# Tuning an antibody Fv against a Limnohabitans protein

The target is a bacterial transcriptional activator domain-containing protein from unclassified Limnohabitans.

Target sequence: MTSLYQAMLSQAVSGQMLSMRDVSQFSAGEIRQTLADLVAANRIDLANALAAAGQSLYPESEDILAISALLAEIQQDWTTAEDMLRKLVETQGDAATPFTWRHLIRVLRCQCEPGKAMLAAQQALTQHPQDDLLREELLSLQDLVSDQLPVEASRQMH

Starting Fv, with heavy (H:) and light (L:) chains each numbered sequentially: VH: QVQLQQSAAELARPGASVKMSCKASGYTFTKYNMHWIKQRPGQGLEWIGYIIPAVDYTEYNQKFRDKTTLTADKSSSTAYMQLSSLTSEDSAVYYCAREDVLPFLFDYWGQGTLVTVSA VL: QAVVTQESALTTSPGETVTLTCRSSTGAVTTKSAANWVQEKPDHLFTGLIGGTSKRAPGVPARFSGSLIGDKAALTITGAQTEDEAIYFCALRYFTYSVFGGGTKLTVL

In silico complex, binder last:
């Protein structure tokens, strides 16, 4: 538990809002850890507020981008999750991992954007040509786009 | 059997535009990428760019970005390349080549389209 | 920016093993480069031989193999034949774009 975490919980009790100046005293890593703790405590309201501050303070931090994408995905905010993941891929460059790419592909599928997902899969495979999970993603997306079947981004449509 | 049939040779004046075609047969057009390659007389190959026909996504070599436009017609299984503002430097043979994305293989090539730019 | 370099010419004899190389100006060639080898025969007849560093295209004779040797991509012809006399191009992928080498003219005497 970070001192920022205790301050965020105290804010919830007291009604006193932490200012940007208060949050600016903490590193991107401390903010990321605090966000993870808030999500684990199911305090999504506080996590959203802190994530907005973190993005303002550290707009190109990999730590902030990664946790912000996860927070958006938990809330099914696929558009925000995509934006964060695209920035993360750009920031990581050649070091972008298969995990980050698969995360982006999943978010694009959830938005009913199978064409964009297929493009992302092809791009991921240029960096990770022997990754089996990315290969399976591309094959699945090729079939889906070629058959022109609707992709249900949000669940029960089949 | 996979075949890429390219359109006939073009004779053009400087400043004009030409549009050439690459008709694919013998495979599912939308499951492969289509690349375009330039070969000037007595010289090697230059990669121009590619299109993903399934989604109309294009990538270009920066050298050709203002020169070329790649399109595809899925209903006729045909890829197109348009060259604009032609100069003598554009006189070359242009090839289409299919890419199998797994494992990134340029397996089949068209026979080439000769473009001659003269005054 | 990136320059792909090949031997300009090589000579071999029927039955001999010959290796063509493909070097990148930006660093070592790796499997991420997805090295491609293409054969050009007279009348602009292009045939894809190898992609993804080592995967033979369908119908390509087994005497053609692709590999990484040191920092370079390599095409090896084991037991060269007279019909293998051709120009061989390699292409290396740099994320979303590809760059061709200058080509190696192989003469089989």
């Amino acid at each position: 538990m970070t001192s920022l975490y205790q301050a965020m919980l105290s804010q919830a009790v007291s009604g006193q809002m932490l200012s940007m100046r208060d949050v600016s005293q903490f590193s991107a890593g401390e903010i990321r850890q605090t966000l993870a703790d808030l999500v684990a405590a199911n305090r999504i309201d506080l996590a959203n507020a802190l994530a907005a501050a973190g993005q303002s303070l550290y707009p190109e931090s990999e730590d902030i981008l990664a946790i912000s994408a996860l927070l958006a995905e938990i809330q099914q905010d696929w558009t925000t999750a995509e934006d964060m993941l695209r920035k993360l891929v750009e920031t990581q460059g050649d070091a972008a991992t298969p995990f980050t790419w698969r995360h982006l592909i999943r978010v694009l599928r959830c938005q009913c954007e199978p064409g964009k997902a297929m493009l992302a899969a092809q791009q991921a495979l240029t960096q990770h040509p022997q990754d089996d999970l990315l290969r399976e993603e591309l094959l699945s997306l090729q079939d889906l786009v070629s058959d022109q079947l609707p992709v249900e981004a949000s669940r029960q449509m089949h | 059997q996979v075949q890429l049939q390219q359109s006939a040779a073009e004779l053009a004046r400087p400043g004009a535009s030409v549009k050439m075609s690459c008709k694919a047969s013998g495979y599912t057009f939308t499951k492969y990428n289509m690349h375009w390659i330039k070969q000037r007389p007595g010289q090697g190959l230059e990669w121009i760019g590619y299109i993903i026909p399934a989604v109309d996504y294009t990538e270009y070599n920066q050298k050709f970005r203002d020169k070329t436009t790649l399109t595809a017609d899925k209903s006729s299984s045909t890829a197109y390349m348009q060259l604009s503002s032609l100069t003598s430097e554009d006189s070359a043979v242009y090839y289409c080549a299919r890419e199998d994305v797994l494992p990134f293989l340029f397996d089949y090539w068209g026979q080439g389209t000769l473009v001659t730019v003269s005054a | 920016q990136a320059v792909v370099t090949q031997e300009s010419a090589l000579t071999t004899s029927p039955g001999e093993t010959v290796t063509l190389t493909c070097r990148s100006s930006t660093g070592a060639v790796t499997t991420k480069s997805a090295a491609n080898w293409v054969q050009e025969k007279p009348d602009h007849l292009f045939t894809g031989l190898i992609g993804g560093t080592s995967k033979r295209a369908p119908g390509v004779p087994a005497r053609f193999s692709g590999s990484l040797i040191g920092d370079k991509a390599a095409l090896t012809i084991t037991g060269a034949q007279t019909e293998d006399e051709a120009i061989y191009f390699c292409a290396l992928r740099y994320f979303t774009y590809s760059v061709f080498g200058g080509g190696t003219k192989l003469t089989v005497l």

All structures and outcomes here are computed predictions, untested by experiment.

## Candidate 1

Problem: What happens with phenylalanine in place of H:Ala54 and tyrosine in place of H:Phe104?

Solution: The pair is predicted to diminish binding, so the starting design remains the reference. Alanine only grazes target Met118 and Val145, whereas phenylalanine rests against Gly115 and Val145. Neither residue at H:104 keeps a target contact. Since packing increases, the contacts do not explain the loss.

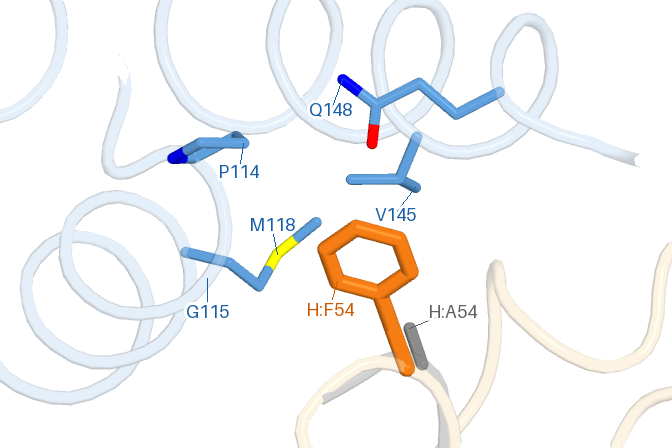
Phenylalanine (orange) in place of H:Ala54 (gray), with target residues including Gly115, Met118 and Val145 in blue. Here and below, any dashes link polar atoms that lie close in one sampled model; the text follows the consensus of the predictions, so the two can differ.

## Candidate 2

Problem: How does the design fare with glutamine in place of H:Thr30, aspartate in place of H:Tyr57 and serine in place of H:Leu102?

Solution: These replacements are expected to hurt. Leucine reaches target Leu125, Arg135, Leu138 and Leu139, but small, polar serine retains only Arg135, probably leaving a hydrophobic patch uncovered. Glutamine also gives up threonine's hydrogen bond to target Ser146, and aspartate puts a charge against nonpolar Leu119.

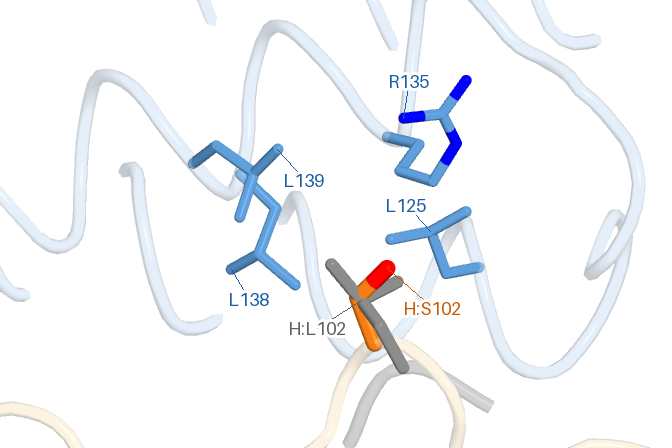
Serine in place of H:Leu102, with target Leu125, Arg135, Leu138 and Leu139.

## Candidate 3

Problem: What about arginine in place of H:Lys31, glutamate in place of H:Asp100 and phenylalanine in place of H:Leu102?

Solution: The combination is predicted to be harmful. Arginine keeps the salt bridge to target Asp143 but loses Ser146, and H:100 has no lasting contact either way. Phenylalanine trades target Leu138 and Leu139 for Pro129, and leaving those leucines may be the cost.

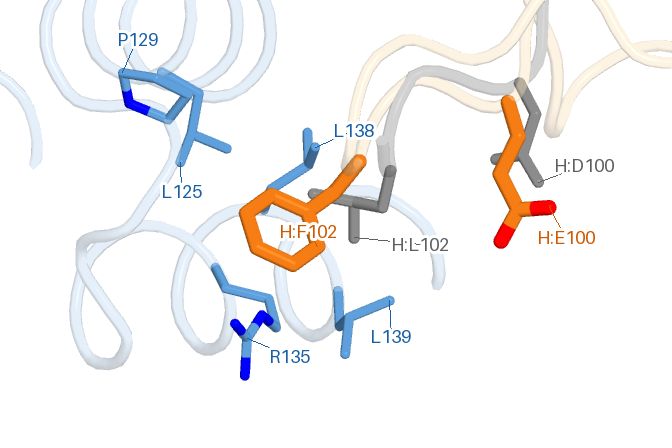
Phenylalanine in place of H:Leu102 and glutamate in place of H:Asp100, with target Leu125, Pro129, Arg135, Leu138 and Leu139.

## Candidate 4

Problem: What follows from arginine in place of H:Lys31, isoleucine in place of H:Val55 and histidine in place of H:Tyr57?

Solution: This candidate is predicted to boost binding and becomes the reference. Arginine maintains the salt bridge to target Asp143 while adding packing and a hydrogen bond with Gln142. Isoleucine, one carbon larger than valine, extends from target Gly115 to hydrophobic Met118 and Leu119. Histidine, like tyrosine, lies against Leu119. Either set of new contacts could contribute.

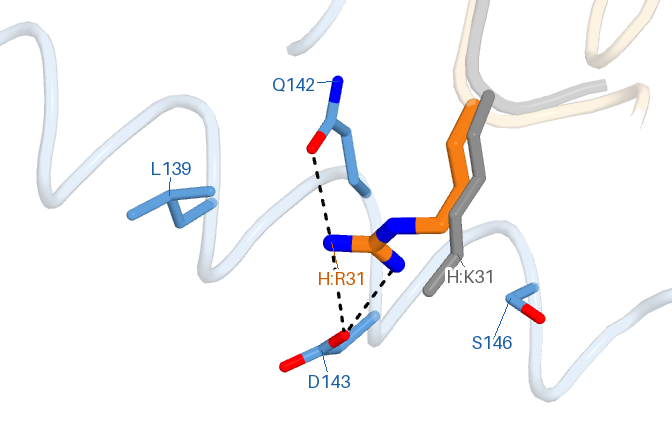
Arginine in place of H:Lys31, with target Gln142, Asp143 and Ser146.

## Candidate 5

Problem: Suppose we put glycine in place of H:Arg31, tryptophan in place of H:Ile55 and lysine in place of L:Arg93. What results?

Solution: This is predicted to destabilize the complex severely. The binder cannot be placed reliably, so its new contacts are unknown. Glycine has no side chain to engage target Gln142 and Asp143, and tryptophan may be too bulky beside Gly115. L:Arg93 only brushes target Thr126 in the reference.

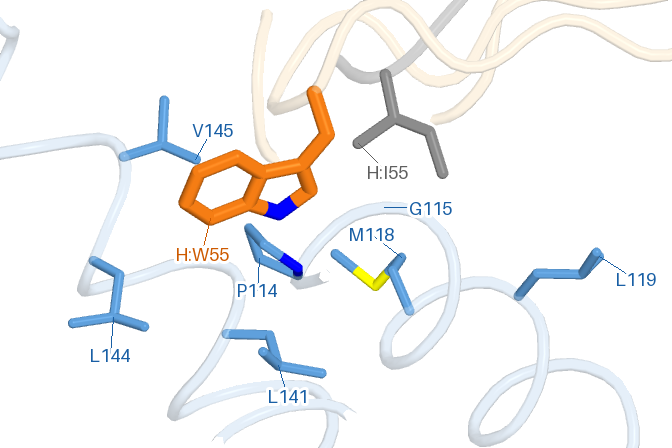
Tryptophan in place of H:Ile55, with target Gly115, Met118 and Leu119.

## Candidate 6

Problem: What do phenylalanine in place of H:His57 and glutamate in place of H:Pro103 do?

Solution: Together they are expected to help, and both enter the reference. Proline has no persistent target contact, whereas glutamate forms a salt bridge with Arg135. The neighboring H:Leu102 backbone gains a hydrogen bond to that arginine, although H:Val101 loses target Leu138. Phenylalanine keeps the contact with target Leu119 and plausibly suits it better than polar histidine. Neither replacement can claim the gain alone.

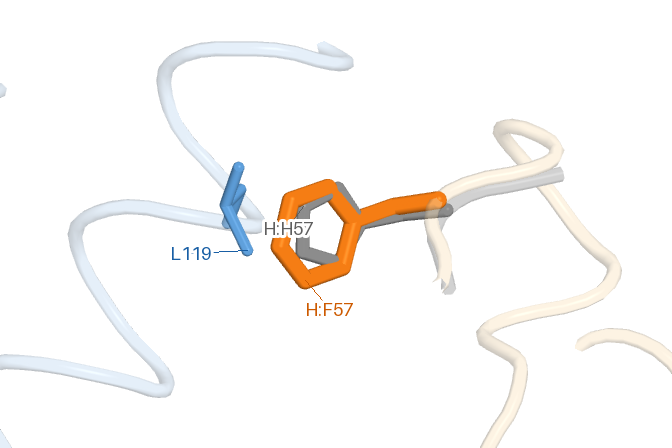
Phenylalanine in place of H:His57, with target Leu119.

## Candidate 7

Problem: How does the complex respond to lysine in place of H:Ala54 and arginine in place of L:Phe95?

Solution: Binding is predicted to diminish. Lysine packs against target Met118 and Val145, which alanine only skims, and arginine pairs with target Asp94. However, the ring's contacts with target Trp101, Gln123 and Gln127 disappear, as does the H:Arg31 backbone hydrogen bond to Gln142. A new salt bridge apparently need not repay such losses.

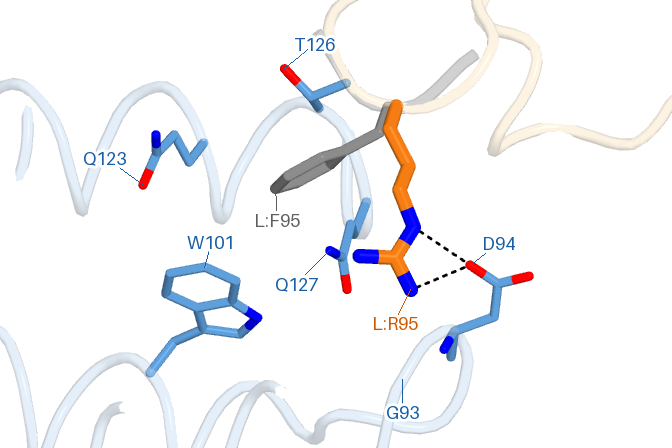
Arginine in place of L:Phe95, with target Asp94, Trp101, Gln123 and Gln127.

## Candidate 8

Problem: What would you expect from phenylalanine in place of H:Leu102 and glycine in place of L:Ala34?

Solution: The pair is predicted to stabilize the complex and is carried forward. Phenylalanine preserves leucine's contacts with target Arg135, Leu138 and Leu139 and adds Gln142. In candidate 3 the same ring leaves those leucines, so its fit seems to depend on its surroundings, perhaps including H:Glu103. Neither residue at L:34 steadily touches the target, though an indirect effect is possible.

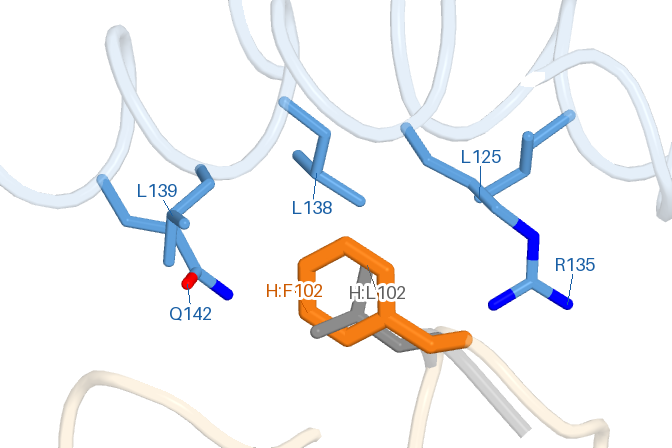
Phenylalanine in place of H:Leu102, with target Arg135, Leu138, Leu139 and Gln142.

## Candidate 9

Problem: Where do histidine in place of H:Ile52 and serine in place of L:Phe95 lead?

Solution: They are predicted to be very harmful. Histidine turns isoleucine's marginal contacts into packing with target Met118 and a hydrogen bond to Gln122, but H:Ala54 loses Met118. Serine cannot reproduce the ring's packing against target Gln123 and Gln127, a likely source of the damage.

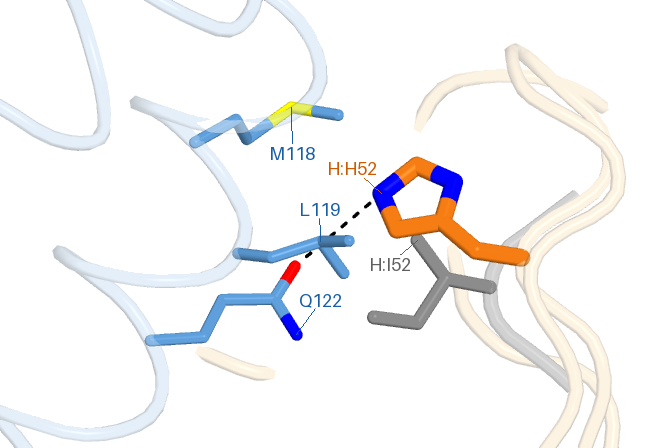
Histidine in place of H:Ile52, with target Met118, Leu119 and Gln122.

## Candidate 10

Problem: What is the effect of valine in place of H:Ile55 and glycine in place of L:Phe95?

Solution: The change is expected to hurt. Valine keeps target Gly115 but loses Leu119, and glycine gives up Gln123 and Gln127. The binder also shifts, and L:Lys32 no longer rests on target Gln127, suggesting that the larger side chains help seat it.

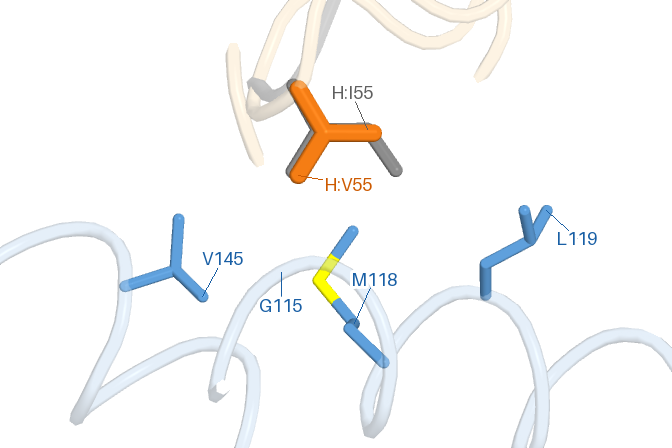
Valine in place of H:Ile55, with target Gly115, Met118 and Leu119.

## Candidate 11

Problem: How do glycine in place of H:Arg31 and valine in place of H:Glu103 compare with the reference?

Solution: They are predicted to destabilize the complex. The salt bridges to target Asp143 and Arg135 both vanish, along with the hydrogen bonds from H:31 to Gln142. Complementary charges probably matter, though their separate shares are unknown.

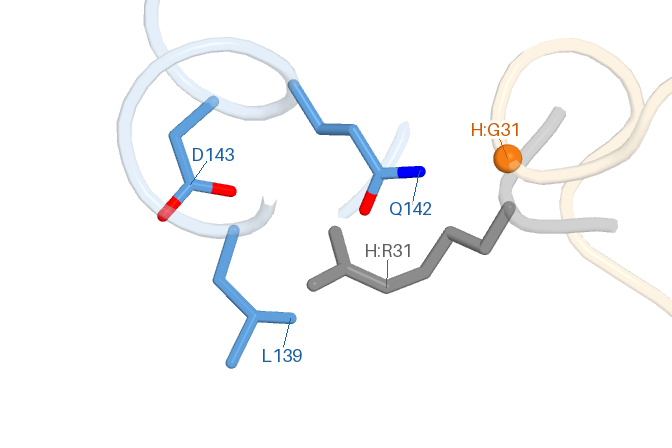
Glycine in place of H:Arg31, with target Leu139, Gln142 and Asp143.

## Candidate 12

Problem: What comes of tyrosine in place of H:Ala54 and glutamine in place of H:Phe102?

Solution: Predicted binding diminishes sharply. No dependable arrangement of the complex emerges, so we can reason only from the reference. Polar glutamine may cover target Leu138 and Leu139 poorly, and tyrosine may crowd the spot where alanine meets Met118.

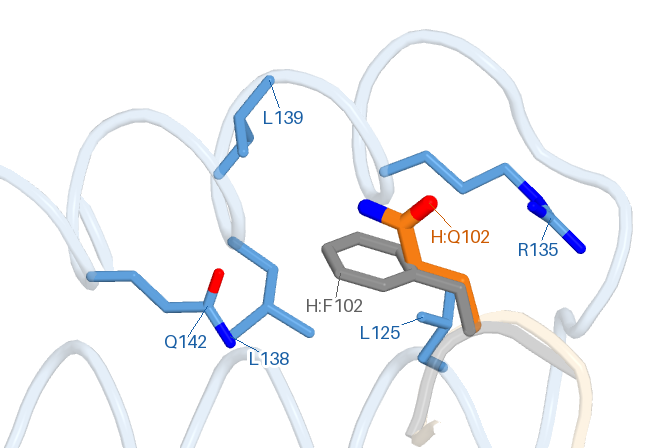
Glutamine in place of H:Phe102, overlaid on the reference pose, with target Arg135, Leu138, Leu139 and Gln142.

## Candidate 13

Problem: What happens with tyrosine in place of H:Phe29 and phenylalanine in place of H:Ala54?

Solution: The predicted effect is harmful. H:29 makes no sustained target contact with either ring, while H:54 exchanges target Met118 for Val145. Read alongside candidate 1, this suggests that H:54 prefers a small residue, although the accompanying replacements could act indirectly.

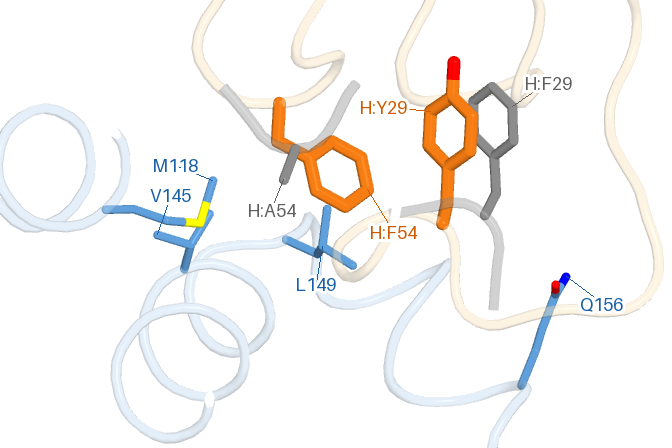
Phenylalanine in place of H:Ala54 and tyrosine in place of H:Phe29, with target Met118, Val145 and Leu149.

## Candidate 14

Problem: How about phenylalanine in place of H:Arg31 and arginine in place of L:Lys32?

Solution: This candidate is predicted to diminish binding. Phenylalanine retains packing and the backbone hydrogen bond with target Gln142, but loses the side-chain hydrogen bond and the Asp143 salt bridge. L:Arg32 adds a hydrogen bond to the backbone of target Gln127, seemingly too little to compensate.

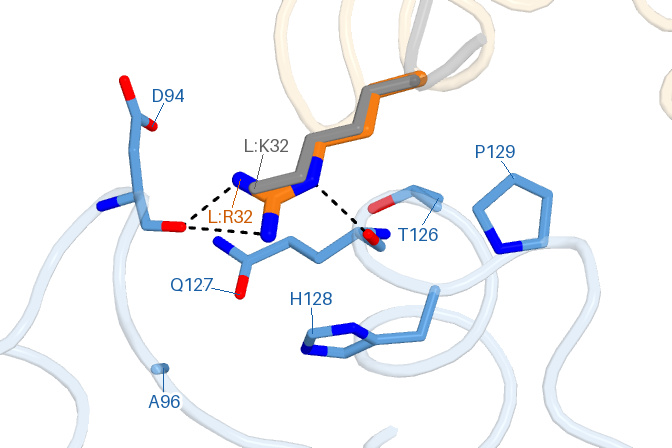
Arginine in place of L:Lys32, with target Asp94 and Gln127.

## Candidate 15

Problem: What do we get from tyrosine in place of H:Ala54, phenylalanine in place of H:Ile55 and serine in place of L:Phe95?

Solution: The set is expected to hurt badly. The binder's position is too uncertain to assign contacts. Two adjacent rings may overcrowd target Gly115, Met118 and Leu119, while serine removes the ring that meets Gln123 and Gln127 in the reference.

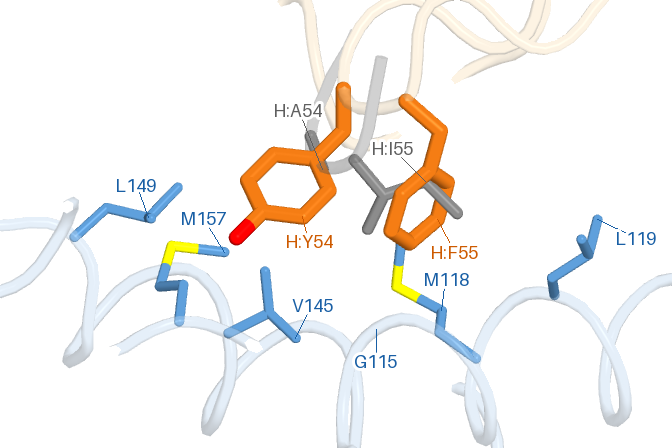
Phenylalanine in place of H:Ile55 and tyrosine in place of H:Ala54, with target Gly115, Met118, Leu119 and Val145.

## What the target wants

Candidate 8 is the best overall. It is predicted to bind far better than the starting design, with moderate confidence in its modelled interface.

Final sequence: VH: QVQLQQSAAELARPGASVKMSCKASGYTFTRYNMHWIKQRPGQGLEWIGYIIPAIDFTEYNQKFRDKTTLTADKSSSTAYMQLSSLTSEDSAVYYCAREDVFEFLFDYWGQGTLVTVSA VL: QAVVTQESALTTSPGETVTLTCRSSTGAVTTKSGANWVQEKPDHLFTGLIGGTSKRAPGVPARFSGSLIGDKAALTITGAQTEDEAIYFCALRYFTYSVFGGGTKLTVL

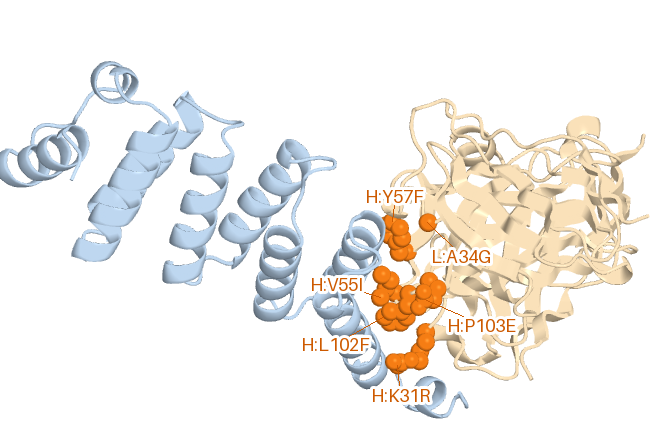
The whole final complex, with the target pale blue, the binder pale orange and side chains that differ from the start as orange spheres.

The predictions favor hydrophobic packing flanked by matched charges. H:102 suits a large nonpolar side chain over target Leu138 and Leu139, with phenylalanine favored in the setting where it keeps both. Nearby, positive H:Arg31 engages target Asp143 and Gln142, and negative H:Glu103 pairs with target Arg135.

Along target Gly115, Met118 and Leu119, the favored set is small H:Ala54, branched H:Ile55 and aromatic H:Phe57. L:Phe95 supplies a ring against target Gln123 and Gln127. Supporting contacts join H:Asn33 and H:Val101 to target Gln122, L:Arg93 to Thr126, and L:Lys32 to Asp94 and Gln127.

The predictions discourage removing either salt bridge, making H:102 polar, enlarging H:54, putting a ring at H:55 or taking the ring from L:95. Because every candidate combines replacements, each of these preferences remains an inference.